Nanobody variants against a Clostridia UbiC-associated protein

The target was a UbiC transcription regulator-associated domain-containing protein from Clostridia.

Target sequence: MEREVQMRHMFEELTGYESRDVKLKMDGYPASPMQIVQAHMLREETVYMRDYILDERGNVKELCFHRVTNK

Starting nanobody sequence: QVQLQESGGGLVQPGGSLRLSCAASGFTVRSYTMSWVRQAPGEGREWVSDIIMSTDLTYYADSVKGRFTIARDNVKNTLYLLMDSLKSDDTAVYYCARLPIGVDETDNRVYWGQGTQVTVSS

Every structure and binding outcome here was predicted by computation, and none was measured.

The first design replaced the nanobody's valine 103 (numbered sequentially along the chain) with arginine, in the CDR3 loop. The change helped predicted binding. Valine had no consistent partner, and arginine only grazed the target's Arg20. Elsewhere, the binder's Leu57 gained contact with target Glu45, and its Lys65 with target Thr46 and Val68, so the benefit may have been indirect. This became the working design.

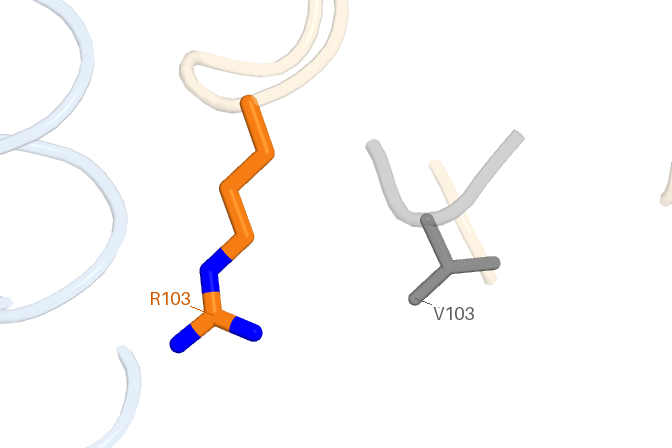
Valine 103 to arginine, with the old side chain gray and the new one orange; target residues, blue in close-ups, are too distant to be drawn here. Dashes in these pictures mark polar contacts in a single prediction; the discussion ignores those that don't recur across predictions.

Changing isoleucine 52 to arginine in CDR2 appeared to impair predicted binding severely. Isoleucine had rested against the target's Arg50, whereas the variant could not be placed reliably on the target. A longer, positively charged side chain beside another arginine plausibly brought both crowding and repulsion. Ile52 stayed.

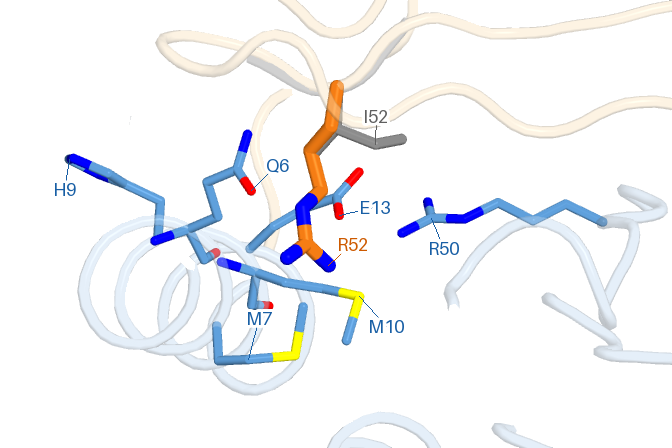
Isoleucine 52 to arginine, overlaid on the earlier pose near target Met10, Glu13 and Arg50.

With serine 35 to leucine in CDR1 and aspartate 50 to phenylalanine in CDR2, predicted binding fell sharply. The serine had brushed target Tyr52, while the aspartate had hydrogen-bonded to that tyrosine and lain against target Arg50. No dependable complex emerged. Phenylalanine cannot supply that bond and both replacements added bulk, though their effects could not be separated. Neither was kept.

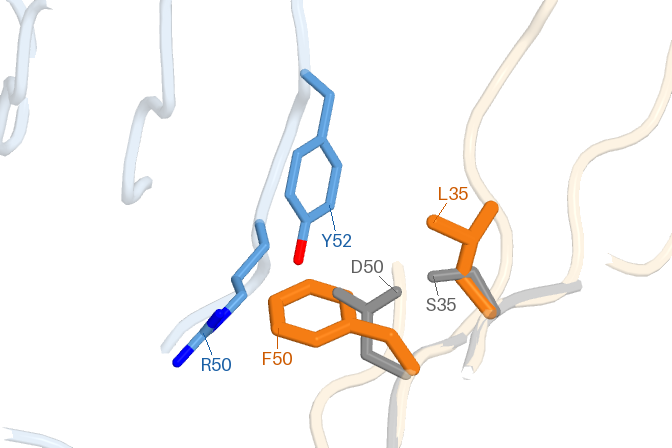
Aspartate 50 to phenylalanine and serine 35 to leucine, overlaid on the earlier pose beside target Arg50 and Tyr52.

With threonine 55 to valine in CDR2, the modelled association seemed to deteriorate greatly. Valine preserved threonine's contacts with Gln6 and His9 on a target helix and added target Val5, although contacts with target Glu45 and Thr46 disappeared elsewhere. Because the two side chains are similar in shape, the result suggested that threonine's hydroxyl mattered here. Threonine was retained.

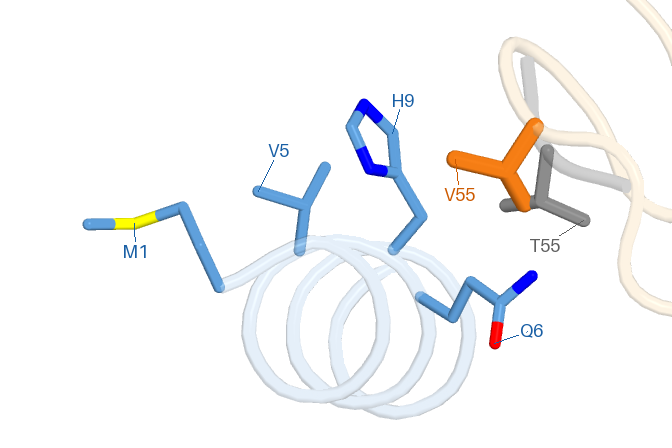
Threonine 55 to valine beside target Met1, Val5, Gln6 and His9.

When serine 31 to glutamate, threonine 55 to serine, threonine 58 to lysine and glutamate 105 to aspartate were introduced across the three loops, the predicted complex was weaker. Binder position 31 stayed out of contact, Ser55 still met target Gln6 and His9, and position 58 lost a faint touch on target Glu45. The new aspartate formed a salt bridge and a backbone hydrogen bond with target Arg20, but these did not carry the set, which was dropped.

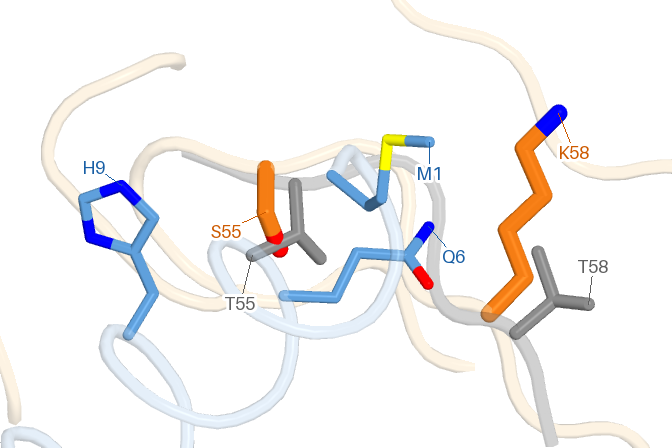
Threonine 55 to serine and threonine 58 to lysine, with target Met1, Gln6 and His9.

With just threonine 55 to serine and threonine 58 to lysine, the binder's predicted hold loosened. Again serine kept its helix contacts and lysine found no lasting partner. The binder's Ser54 gained a backbone hydrogen bond to target His9, while its Leu57 lost target Glu45 and its Lys65 changed partners. This pair was thus unfavorable even without the other two replacements, and it was set aside.

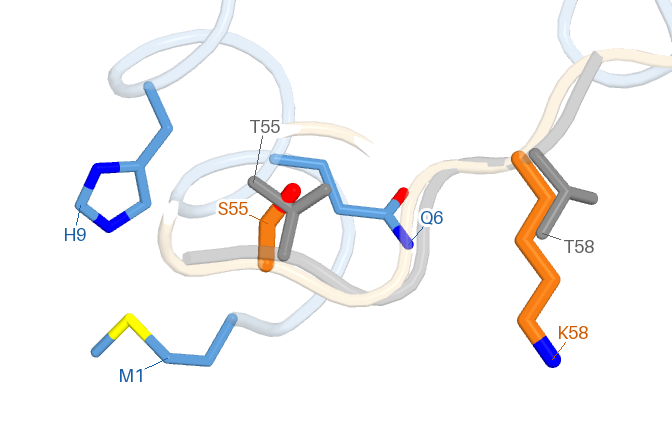
The paired replacements threonine 55 to serine and threonine 58 to lysine near target Met1, Gln6 and His9.

Changing methionine 53 to proline along with threonine 55 to serine hurt predicted binding. Methionine had leaned on target Glu13, but proline only skimmed target His9, and Ser55 kept just target Gln6. Proline's short, rigid ring may have suited this stretch of CDR2 poorly, though it was never tested alone. The working design stood.

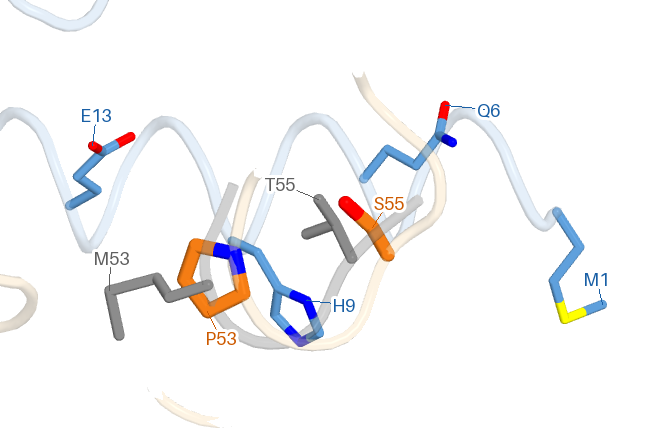
Methionine 53 to proline and threonine 55 to serine, with target Gln6, His9 and Glu13.

Combining serine 54 to threonine, leucine 57 to isoleucine, tyrosine 59 to glycine and arginine 103 to serine appeared to impair predicted binding badly, leaving no trustworthy pose. In CDR2, Tyr59 had hydrogen-bonded to target His40 and covered a patch including target Tyr48, Arg50 and Phe65, while Leu57 had lain along target Gln6, Met7 and Met10. Removing the aromatic ring was a likely cost, but any of the four could have contributed. All were discarded.

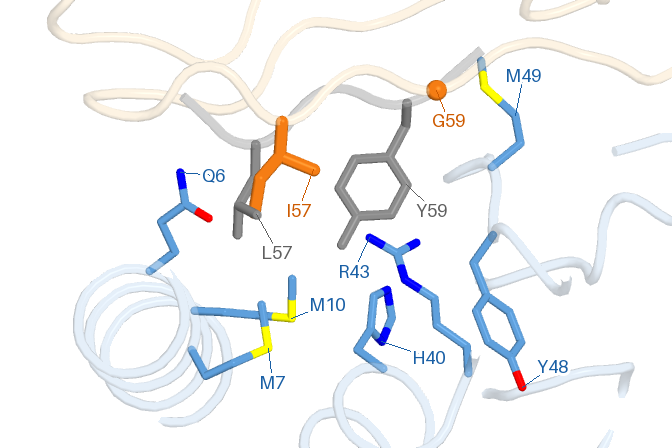
Tyrosine 59 to glycine and leucine 57 to isoleucine among target Gln6, Met7, Met10, His40 and Tyr48.

With serine 54 to histidine, threonine 55 to histidine, tyrosine 59 to tryptophan and aspartate 104 to serine in place, computed binding dropped steeply. Positions 54 and 55 of the binder had sat against target His9, and its Asp104 had made a backbone hydrogen bond with target Arg20. Three larger rings may have overfilled the CDR2 interface, but the new pose was too uncertain to tell. None was carried forward.

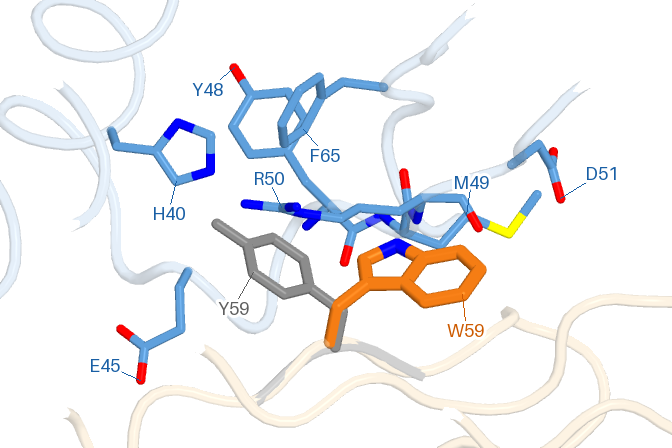
Tyrosine 59 to tryptophan, overlaid on the earlier pose among target His40, Tyr48, Arg50 and Phe65.

With serine 54 to threonine alone, the predicted association seemed to deteriorate. Serine had nestled against target His9, and threonine formed a hydrogen bond to it. The contacts did not explain the decline, and serine remained.

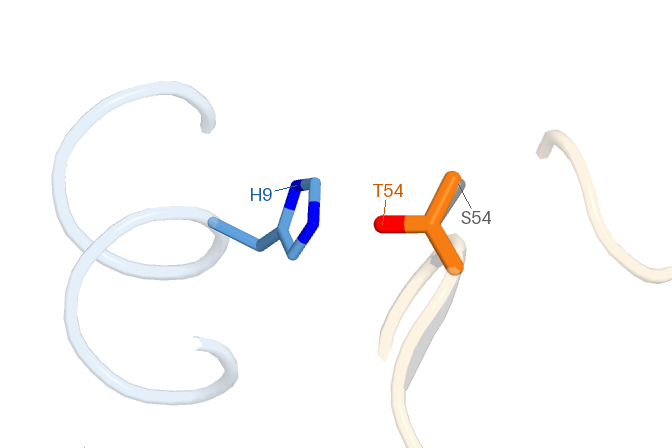
Serine 54 to threonine beside target His9.

When glycine 102 to tyrosine and glutamate 105 to aspartate were introduced in CDR3, the modelled complex was tighter. Glycine's backbone hydrogen bond with target Arg20 gave way to a tyrosine lying across target Gly16, Tyr17 and Arg20. Binder position 105 went from a marginal contact to none. The ring's added surface was a plausible source of the gain, although the pair was not separated. Both entered the working design.

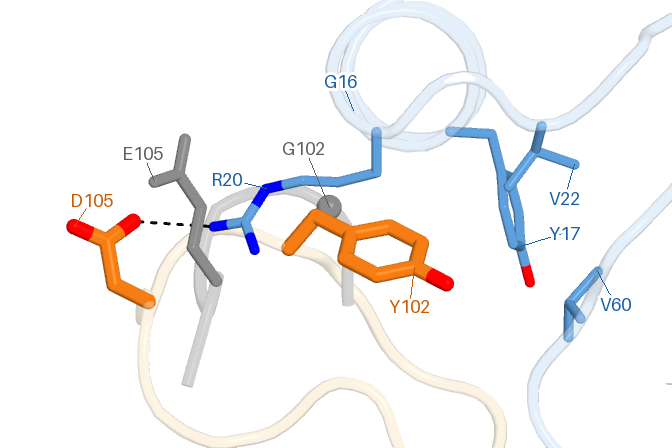
Glycine 102 to tyrosine and glutamate 105 to aspartate near target Gly16, Tyr17 and Arg20.

With threonine 55 to serine on its own, the predicted hold of this updated binder loosened greatly. Serine kept target Gln6 and His9 but lost target Met1. Farther away, the binder's Tyr102 lost target Tyr17 and its Tyr59 lost target Met49, although other contacts formed. Threonine's methyl group may have helped seat this particular binder, and it stayed.

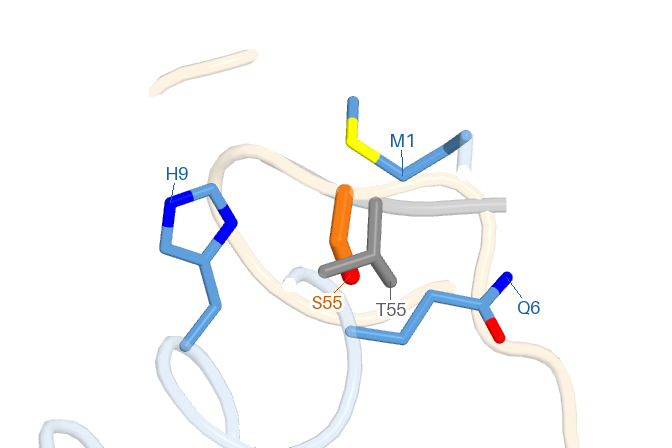
Threonine 55 to serine with target Met1, Gln6 and His9.

Changing threonine 55 to serine, aspartate 56 to glycine, tyrosine 102 to asparagine and aspartate 105 to glutamate hurt predicted binding heavily, and no credible arrangement was found. The two aspartates had made little or no contact. Likelier costs were the serine, just seen to be unfavorable, and the loss of the ring over target Gly16, Tyr17 and Arg20. The set was rejected.

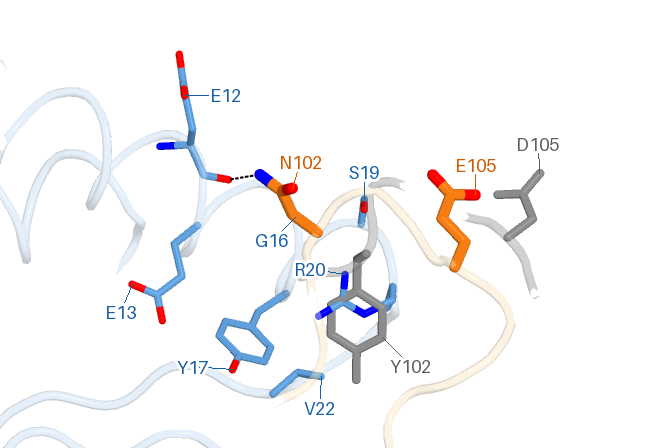
Tyrosine 102 to asparagine and aspartate 105 to glutamate near target Glu13, Gly16, Tyr17 and Arg20.

Together, aspartate 50 to lysine, leucine 57 to valine, tyrosine 59 to aspartate and proline 100 to leucine appeared to impair modelled binding drastically. They reversed a charge beside target Tyr52 and Arg50, shortened the side chain on target Met7 and Met10, removed the ring by target His40, and altered the residue on target Val60. Without a reliable pose, blame could not be divided, and the working design was unchanged.

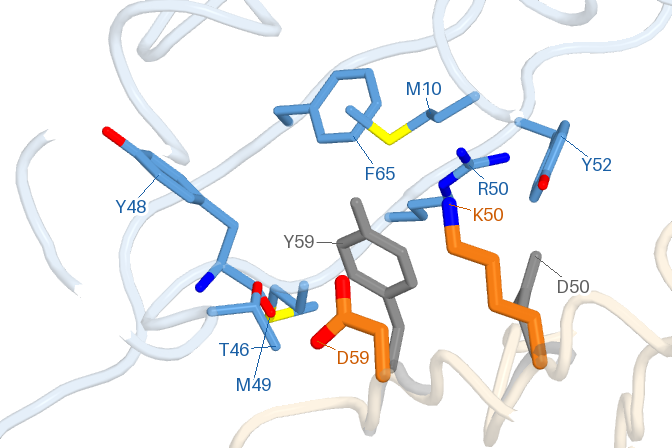
Tyrosine 59 to aspartate and aspartate 50 to lysine, overlaid on the earlier pose near target Tyr48, Arg50, Tyr52 and Phe65.

With threonine 55 to serine, isoleucine 101 to glycine, tyrosine 102 to glycine and aspartate 107 to threonine in place, predicted binding rose. The binder's Ile101 and Asp107 had lacked stable contacts, and its Tyr102 had covered the helix around target Tyr17. Now all three positions made backbone hydrogen bonds with target Arg20, perhaps because the glycines let CDR3 bend around it. Ser55 again lost target Met1, so its earlier cost was apparently outweighed or eased in this setting. All four joined the working design.

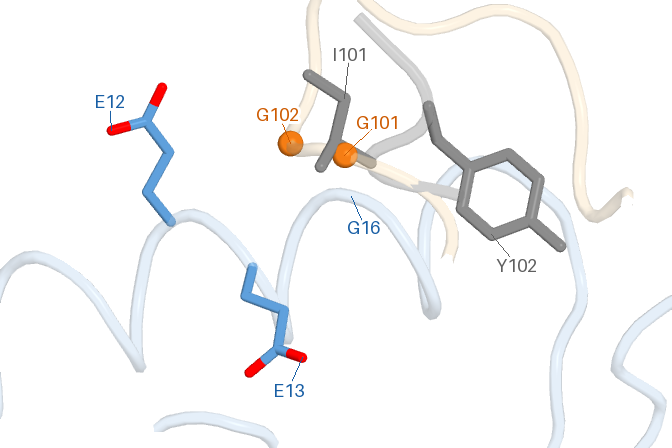
Tyrosine 102 to glycine and isoleucine 101 to glycine, with the old binder overlaid on the new pose near target Glu12, Glu13 and Gly16.

With serine 54 to leucine and proline 100 to leucine, the computed hold loosened. The binder's Leu54 still touched target His9 but lacked serine's backbone hydrogen bond. Its Leu100 kept target Tyr17 and traded target Val60 for Glu13, Gly16 and Arg20, while neighboring Gly101 lost its bond to that arginine. The extra packing may have come at the expense of backbone geometry. Neither replacement was kept.

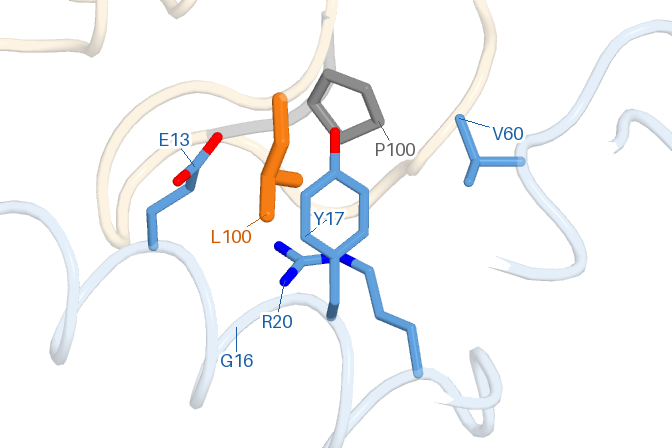
Proline 100 to leucine among target Glu13, Gly16, Tyr17, Arg20 and Val60.

The best design overall carried Ser55, Gly101, Arg103, Asp105 and Thr107, with position 102 back at its original glycine. It was predicted to bind far better than the start, with a confidently modelled interface.

Final sequence: QVQLQESGGGLVQPGGSLRLSCAASGFTVRSYTMSWVRQAPGEGREWVSDIIMSSDLTYYADSVKGRFTIARDNVKNTLYLLMDSLKSDDTAVYYCARLPGGRDDTTNRVYWGQGTQVTVSS

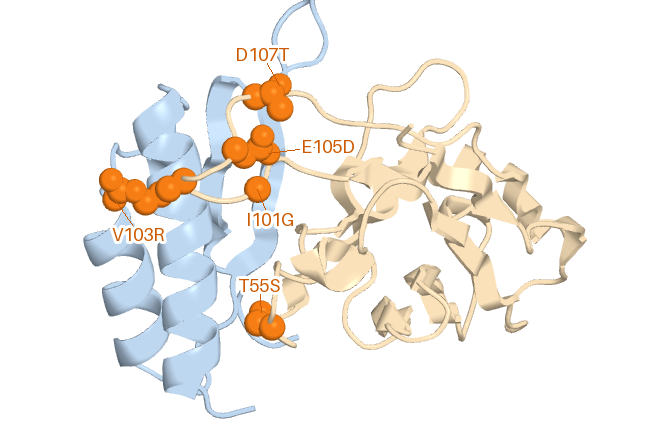
The whole final complex, with the target pale blue, the binder pale orange and side chains that differ from the start as orange spheres.

The predictions favored a binder that covered the target's strands with Trp47, Asp50, Ile52 and Tyr59. That meant a small acidic hydrogen-bond partner for target Tyr52, an uncharged branched side chain against target Arg50, and an aromatic ring able to bond to target His40. Along the adjoining target helix, they favored the binder's hydrophobic Met53 and Leu57, serine at 54 and a small hydroxyl-bearing residue at 55, where threonine beat serine in the only isolated comparison. Several of these preferences rested on grouped replacements, and Trp47 was never varied.

In CDR3, the predictions favored Pro100 against target Tyr17 and Val60, arginine over valine at 103, and a glycine-rich loop that offered its backbone, along with Asn108, to target Arg20. They disfavored arginine at binder position 52, threonine at 54 and valine at 55, as well as combinations that replaced Asp50, Tyr59 or Pro100. Added contacts alone were a poor guide to predicted binding.